The surface that this binder covers on its target, an Mth938-like domain-containing protein, centres on one helix, with neighbouring strands and loops completing the site. The helix exposes isoleucine, valine, leucine and alanine side chains, bordered by acidic and basic residues. The binder is a helical minibinder of 67 residues that meets this surface mainly with its N-terminal loop and its first and third helices.

Target sequence: MIPPGPASGGRAPDDKTLPAPDPAQVQLIRSYGPGRFLISDREWRTPVLVTPRATTAWSVTRAEDLSLESLAALKVDPAPAEILVLGCGARAIFVPAGLRAALKAAGLALEVVDTGSACRIYNVLLAESRRVAAALIPL

Starting binder sequence: QEPPPTPGEVARIYAFFRRRLFERAEEKGKSPEFARSLFREMVRLYETNPAYPSPSAAYFEVSKKIN

Structure prediction before any mutation:
């Protein structure tokens, strides 16, 4: 499901003041299913890190192996995420308090859900012009 | 375009939207009861009104009342 378009002025400037991505290139998660994602115009069959500007393969294959180091690609984005939506596969996992605190200290509020929900939540936050990233394990 | 979310996905999406409405309402000085009423309306719109074919469409409609 494609979320409704953002309000007038959609990706309005914020403290990070970078231009919004071209709408044709914005990394909207268009569909997902077992072992796969369609993000913008490209299919992925690996775990992925998704930001509004770019999608890359994620080195983590199980959500339990999440670490700050595994999220290094998010730091290269000129408009760093403030929310990370973790899609854990079929079911959400427990994320230890120490890791949550480390992510919060790095500026990331963590949302932990199954991957299907993560994809849909990411799209909503994207449509609200929030600085959101998704770290997704395929179903 | 896409198949509808599964019941499990709907439940988790509802939980996320409820939390989001409460957060935004609080940011604007609205009461928790105001946020709860918006969430109930969001659910009603999605479940009963074809103009809102997704929970997100209903969410954006009710969130207009937050400013």
């Amino acid at each position: 499901m494609i979320p409704p378009g953002p309000a007038s002025g959609g990706r309005a400037p914020d403290d990070k003041t970078l231009p919004a991505p071209d709408p044709a290139q914005v990394q909207l998660i268009r569909s997902y299913g077992p072992g796969r994602f369609l993000i913008s115009d490209r299919e992925w069959r690996t775990p992925v890190l998704v930001t509004p500007r770019a999608t890359t393969a994620w080195s983590v294959t199980r959500a339990e192996d999440l670490s700050l180091e595994s999220l290094a690609a998010l730091k290269v984005d000129p408009a760093p995420a403030e929310i990370l939506v973790l899609g854990c596969g079929a079911r959400a996992i427990f994320v230890p308090a120490g890791l949550r605190a480390a992510l919060k200290a790095a500026g990331l509020a963590l949302e932990v859900v199954d991957t299907g929900s993560a994809c849909r939540i990411y799209n909503v936050l994207l449509a609200e012009s929030r600085r959101v990233a998704a770290a997704l394990i395929p179903l | 375009q896409e198949p509808p979310p599964t019941p499990g996905e709907v439940a988790r999406i509802y939980a996320f939207f409820r939390r989001r409405l409460f957060e935004r309402a609080e940011e604007k000085g609205k009461s928790p009861e105001f946020a709860r009423s918006l969430f109930r309306e969001m659910v009603r719109l999605y479940e009963t009104n074809p103009a809102y074919p997704s929970p997100s469409a209903a969410y954006f409609e009710v969130s207009k009342k937050i400013n």

Every structure and binding effect described here is computed rather than measured. Each mutant is made from the current lead, the best design up to that point, and compared with it. Swaps always refer to the binder.

M42F replaces Met42, a residue in the binder's second helix that has no lasting contact with the target. With M42F in place, predicted binding is weaker than for the starting design. The mutant has no reliably modelled position on the target, so contacts cannot explain the loss, although a rigid ring might disturb the binder's own packing. The starting design remains the current lead.

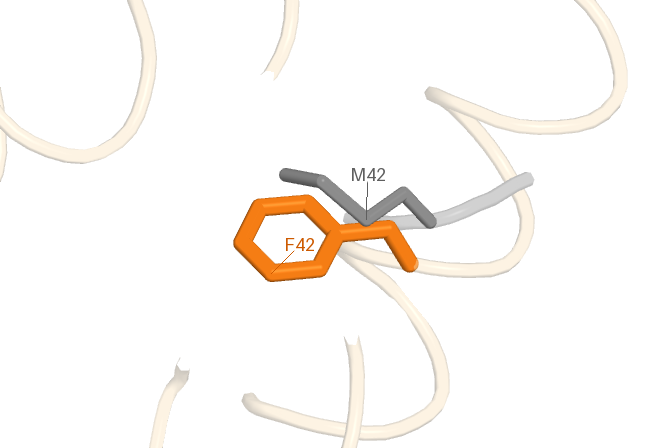
The M42F swap, with the old side chain in gray and the new one in orange; target residues, blue in the close-ups, are too distant to appear here. In every panel, a dashed line is a polar contact in that particular model; the text counts only contacts that most of the models share.

E2L changes Glu2 in the binder's N-terminal loop, which only grazes the target's Met1, Arg30 and Ser31. As a result of E2L, predicted affinity increases greatly. Leu2 lies against the target's Ile29, Ser31, Tyr32 and Arg120 and forms a backbone-to-backbone hydrogen bond with Arg30, while the binder's Pro3 gains contact with target Tyr32. Leucine is easier to bury than a charged glutamate, which probably lets the loop settle along the target strand. E2L is carried forward.

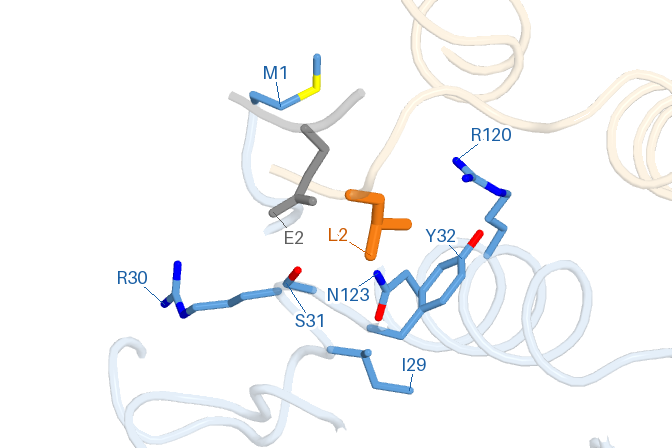
E2L, shown with target residues including Ile29, Arg30, Ser31, Tyr32 and Arg120.

Y59K alters the third helix, where the binder's Tyr59 rests on the target's Val124 and Glu128 and hydrogen-bonds to the latter. Bearing this swap, the binder is predicted to bind far less strongly. Lys59 forms a salt bridge with Glu128 but no longer covers Val124. The binder's Arg24 loses its own bridge to Glu128, and its Leu2 and Ile13 lose contact with target Ile29 and Ser117, respectively. A new charge pair appears to be poor compensation for the ring and these neighbouring contacts.

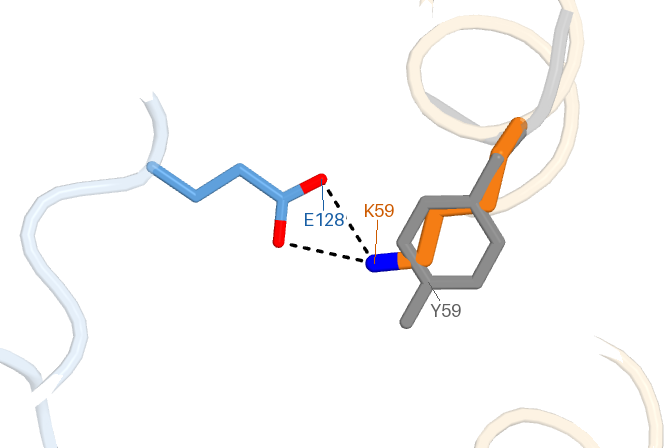
Y59K beside target Glu128, with the earlier binder superimposed on the new pose.

Y59N exchanges the same tyrosine, with its contacts to target Val124 and Glu128, for a small amide. With Y59N, the modelled association seems to deteriorate sharply, and no dependable bound arrangement emerges. Asparagine and lysine can both donate hydrogen bonds, so the two results suggest that tyrosine's broad aromatic surface is what they fail to replace. Tyr59 stays.

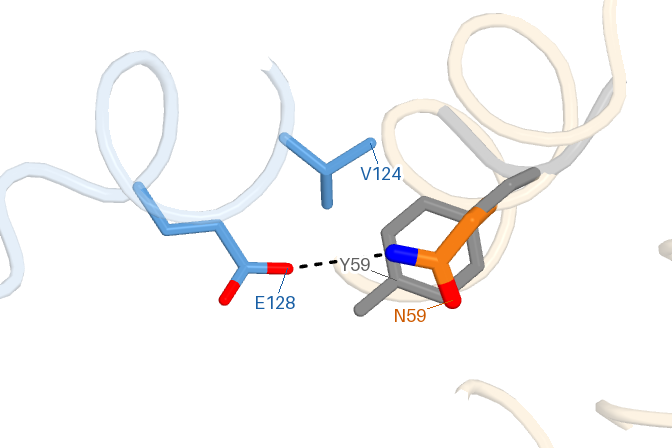
Y59N with the target's Val124 and Glu128.

E9L acts on the first helix. The binder's Glu9 hydrogen-bonds to target Tyr32, lies against Gly116 and forms a salt bridge with Arg120, while sitting near the like charge of Asp114. With E9L in place, computed binding is much weaker than for the current lead. The mutant cannot be placed on the target with confidence. Any relief of repulsion is probably outweighed by the loss of polar interactions that leucine cannot make.

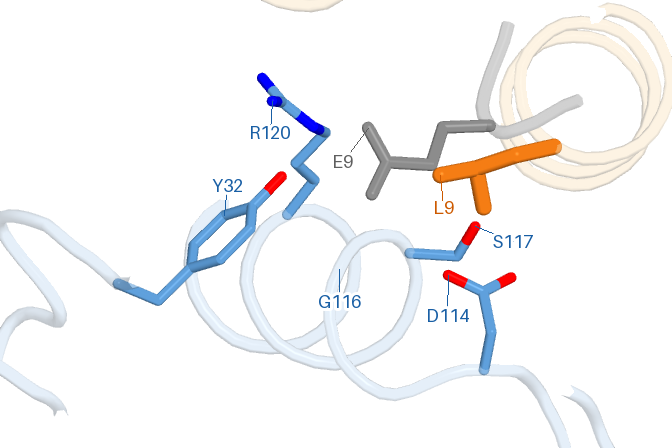
E9L laid onto the earlier design's pose, among target Tyr32, Asp114, Gly116, Ser117 and Arg120.

F16Y adds a hydroxyl to Phe16, which reaches from the binder's first helix to the target's Ile121 and Leu125. As a result, predicted affinity decreases. Tyr16 keeps both contacts and also touches target Glu111, so no lost contact accounts for the decline. One possibility is that the hydroxyl gives up water near this nonpolar patch without gaining a hydrogen bond in return. Phe16 is retained.

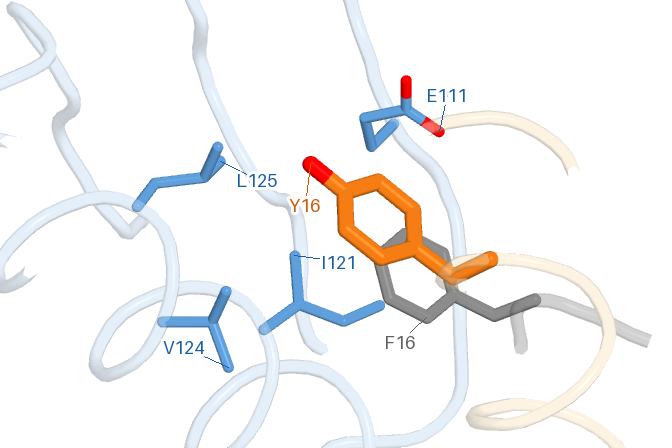
F16Y with target Glu111, Ile121, Val124 and Leu125.

F16L+Y59N removes two binder rings, that of Phe16 from target Ile121 and Leu125 and that of Tyr59 from Val124 and Glu128. Bearing both swaps, the binder is expected to bind much less strongly. It adopts a different pose, with Leu16 against target Ile83 and Asn59 just brushing Arg130. Since Y59N is very damaging alone, this mutant says little about leucine at position 16. Neither swap is kept.

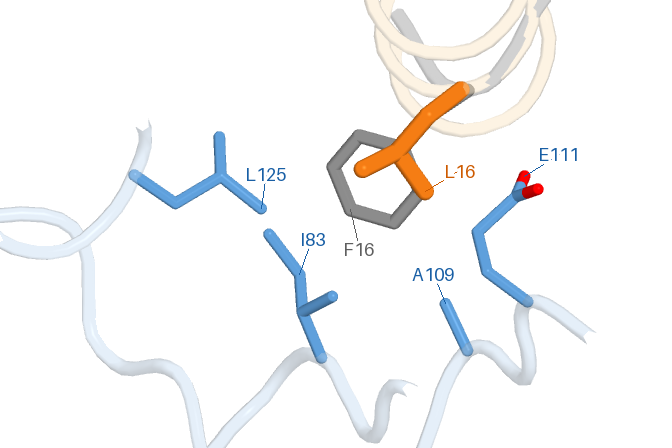
F16L in the double mutant, with the earlier binder superimposed on the new pose and target Ile83, Ala109, Glu111 and Leu125 drawn.

R20K changes Arg20 of the binder's first helix, which forms a salt bridge with target Glu128 close to the positive charge of Arg130. With R20K, the computed association seems to deteriorate greatly. Lys20 keeps both the bridge and the like-charged neighbour, while target Ser117 gains a hydrogen bond from the binder's Arg12 and loses contact with its Ile13. These small shifts do not explain so large an effect, and the current lead stands.

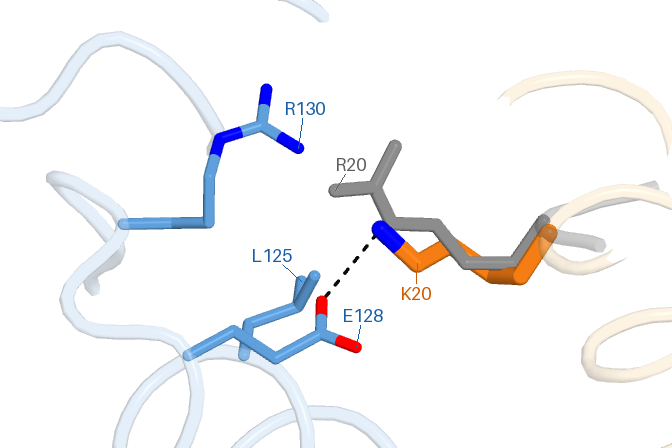
R20K near the target's Leu125, Glu128 and Arg130.

S56T adds a methyl group to Ser56, which sits in the binder's third helix in glancing contact with target Val124. With S56T in place, predicted binding is about the same as for the current lead. Thr56 meets Val124 more fully, but this little extra nonpolar contact apparently brings no net benefit. The swap is not carried forward.

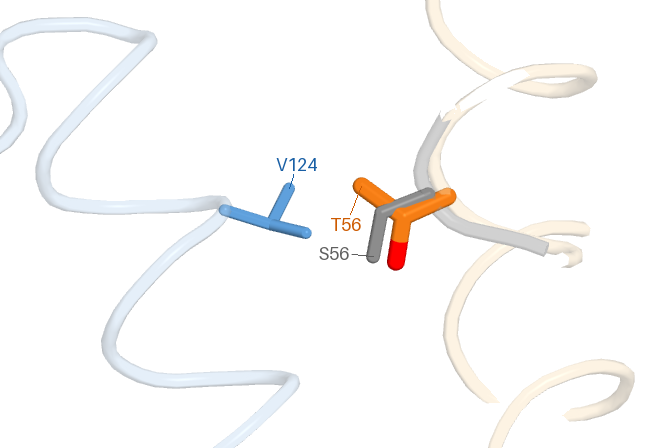
S56T beside target Val124.

F17W enlarges Phe17, a residue of the binder's first helix that also rests on target Val124. As a result of F17W, computed affinity falls steeply. No trustworthy pose is available to show new contacts. The binder's Phe17, Tyr59 and Phe60 all gather around the same valine, so there may be too little room for an indole. Phe17 stays.

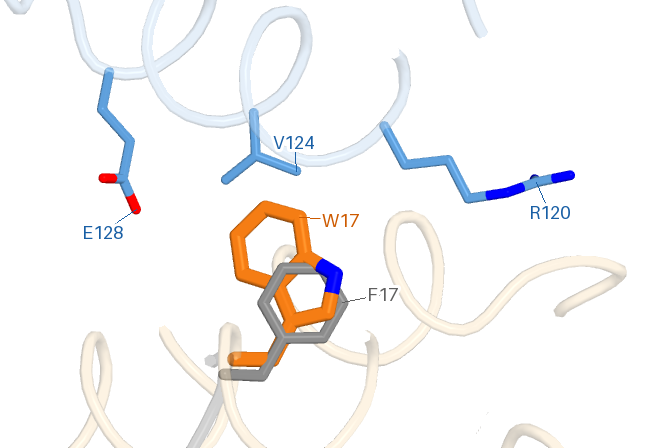
F17W laid onto the earlier design's pose, with target Arg120, Val124 and Glu128.

I13L moves the branch point of Ile13, which lies in the binder's first helix against target Ser117 and Arg120. Bearing I13L, the binder is predicted to bind more strongly. Leu13 touches Arg120 and now Ile121. In the binder's loop, Gln1 gains a backbone-to-backbone hydrogen bond with target Arg30, while Leu2 loses contact with Ile29. The two side chains are alike in size and hydrophobicity, so a better fit of shape is the likely cause. I13L joins E2L in the current lead.

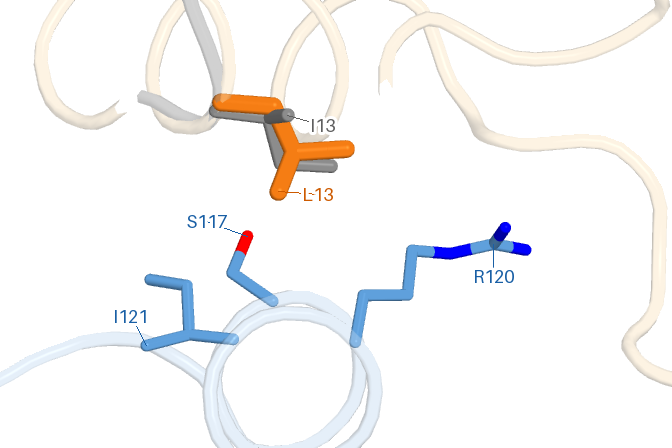
I13L with target Ser117, Arg120 and Ile121, the earlier binder superimposed on the new pose.

F16H+F17Y makes two adjacent binder rings more polar. In the current lead, Phe16 contacts target Glu111, Ile121 and Leu125, and Phe17 contacts Val124. With this pair, the predicted association seems to deteriorate severely, leaving the binder's placement uncertain. Polar groups plausibly suit these aliphatic target residues poorly, as F16Y also suggests, but the loss cannot be assigned to either swap. Both are dropped.

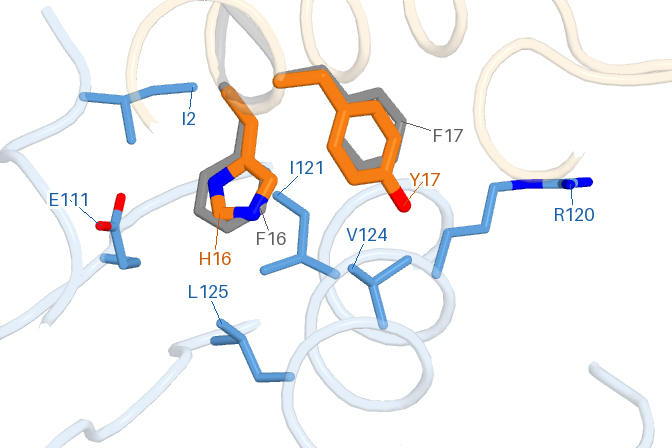
F16H+F17Y laid onto the earlier design's pose, with target residues including Glu111, Ile121, Val124 and Leu125.

P3A+E9Y changes two binder residues that share partners. Pro3 lies on target Tyr32 and hydrogen-bonds through its backbone to Arg120, while Glu9 makes polar contacts with both and touches Gly116. With both swaps in place, modelled binding is far weaker than for the current lead, and no well-defined complex results. Alanine may loosen the loop, and tyrosine may crowd the space that glutamate occupies, but their effects are not separated here. Neither is kept.

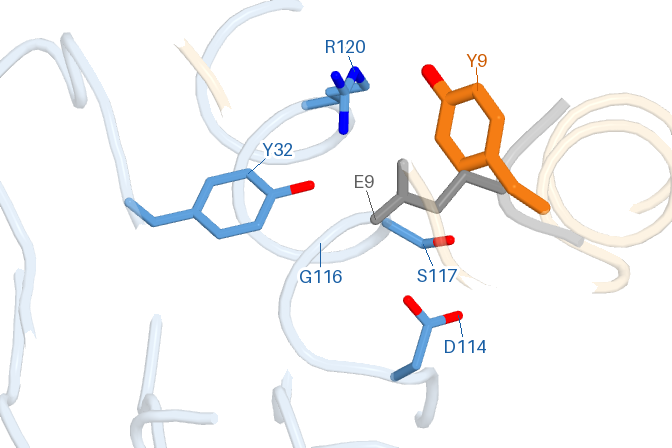
E9Y in the double mutant, with target Tyr32, Asp114, Gly116, Ser117 and Arg120.

R24Y replaces Arg24, which forms a salt bridge from the binder's first helix to target Glu128. As a result of R24Y, expected affinity decreases. Tyr24 finds no persistent partner on the target, so the simplest reading is that a useful charge pair is lost with nothing in exchange. Arg24 remains.

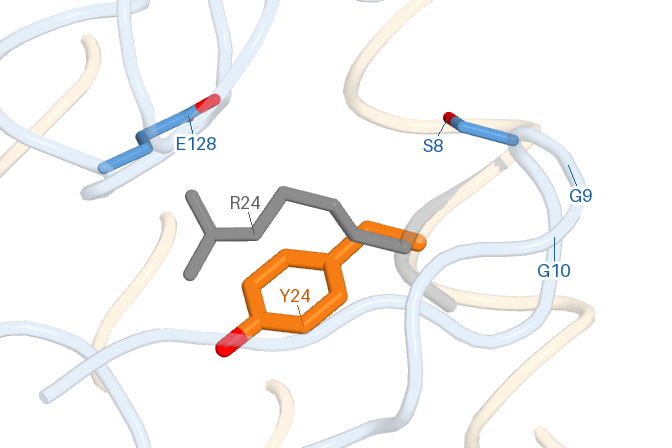
R24Y with the target's Ser8, Gly9, Gly10 and Glu128.

S56D puts a negative charge in place of the binder's Ser56, which in the current lead only skims target Arg120 and Val124. Bearing S56D, the binder is predicted to bind much more strongly. Asp56 lies against Arg120 and forms a salt bridge with it, while the binder's Glu9 gives up its bridge to that arginine. The binder's Gln1 and Leu2 gain backbone hydrogen bonds to target Ser31 and Arg30, respectively, and its Arg24 now presses against Glu128. Given that threonine makes little difference here, the benefit probably comes from a well-placed charge and the adjustments that accompany it. S56D is carried forward.

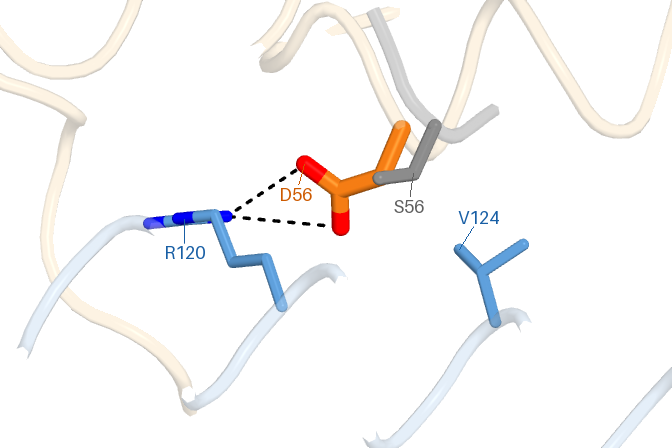
S56D with target Arg120 and Val124.

E9K reverses the charge of the binder's Glu9, which still hydrogen-bonds to target Tyr32 and touches Gly116 near the negative Asp114. With E9K, the modelled association seems to deteriorate. Lys9 lies against Asp114 and hydrogen-bonds to the backbone of target Ala90, but the bond to Tyr32 is gone, as are the loop's bonds from Gln1 to Ser31 and from Leu2 to Arg30. Glutamate may help organise this corner of the interface even without its salt bridge, and it is retained.

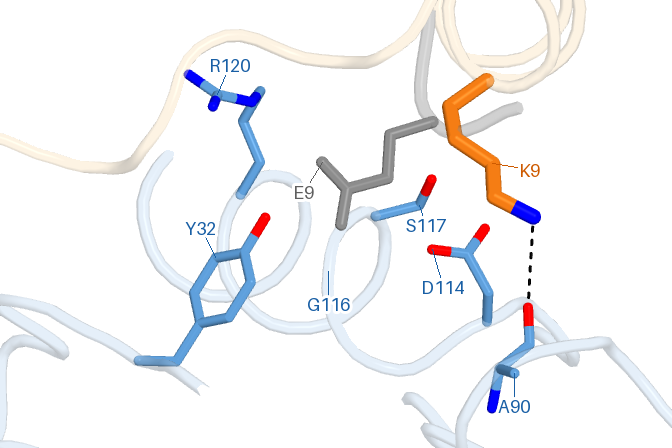
E9K among target Tyr32, Ala90, Asp114, Gly116, Ser117 and Arg120.

R12E+R20H replaces two arginines in the binder's first helix. Arg12 makes only marginal contact with target Asp114 and Ser117, and Arg20 pairs with Glu128 near Arg130. With both swaps in place, predicted binding is stronger than for the current lead. Glu12 merely grazes target Val113, Asp114 and Ser117, His20 hydrogen-bonds to Glu128, and the binder's Glu9 gains a backbone hydrogen bond with Ser117. A largely neutral histidine may engage Glu128 without repelling Arg130, but neither swap is tested alone, so the credit belongs to the pair. Both enter the current lead.

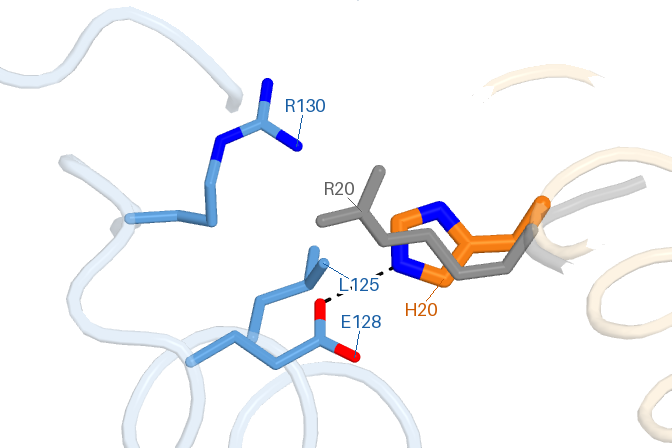
R20H in the double mutant, with target Leu125, Glu128 and Arg130.

R19G removes the side chain of Arg19, which forms a salt bridge from the binder's first helix to target Glu111. After R19G, computed affinity holds at about the same level. Gly19 makes no lasting contact with the target, which suggests that the bridge contributes little, as is common for ion pairs exposed to water. The current lead keeps Arg19.

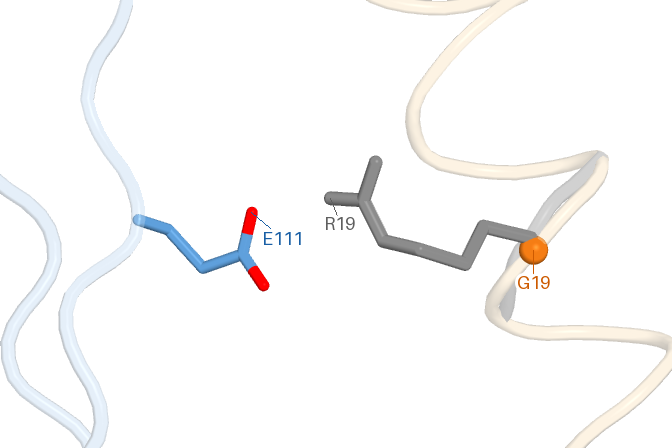
R19G beside target Glu111.

The best design of the series is therefore E2L+R12E+I13L+R20H+S56D. It is predicted to bind far more strongly than the starting design, and its interface is modelled with confidence.

Final binder sequence: QLPPPTPGEVAELYAFFRRHLFERAEEKGKSPEFARSLFREMVRLYETNPAYPSPDAAYFEVSKKIN

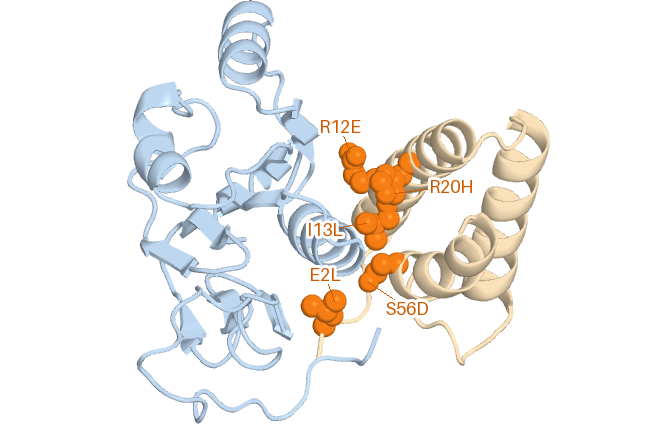
The whole final complex, with the target in pale blue, the binder in pale orange and the side chains that differ from the start as orange spheres.

The predictions favor a binder that covers the target helix with closely fitted hydrophobic side chains: leucine at position 13 against Arg120 and Ile121, phenylalanine at 16 against Ile121 and Leu125, and phenylalanine at 17 and tyrosine at 59 against Val124. The binder's Phe60 shares this patch but is untested. Leucine at position 2 extends the interface to target Tyr32, with the loop backbone hydrogen-bonded to the target strand.

Around that core, the favored polar residues are aspartate at 56 for target Arg120, glutamate at 9 for Tyr32 and arginine at 24 for Glu128. Histidine at 20 is favored in combination with glutamate at 12, whereas the salt bridge from position 19 appears dispensable. The predictions argue against removing the ring at 59, enlarging the one at 17, making the pair at 16 and 17 more polar, replacing Glu9 or Arg24, and introducing lysine at 20 or phenylalanine at 42.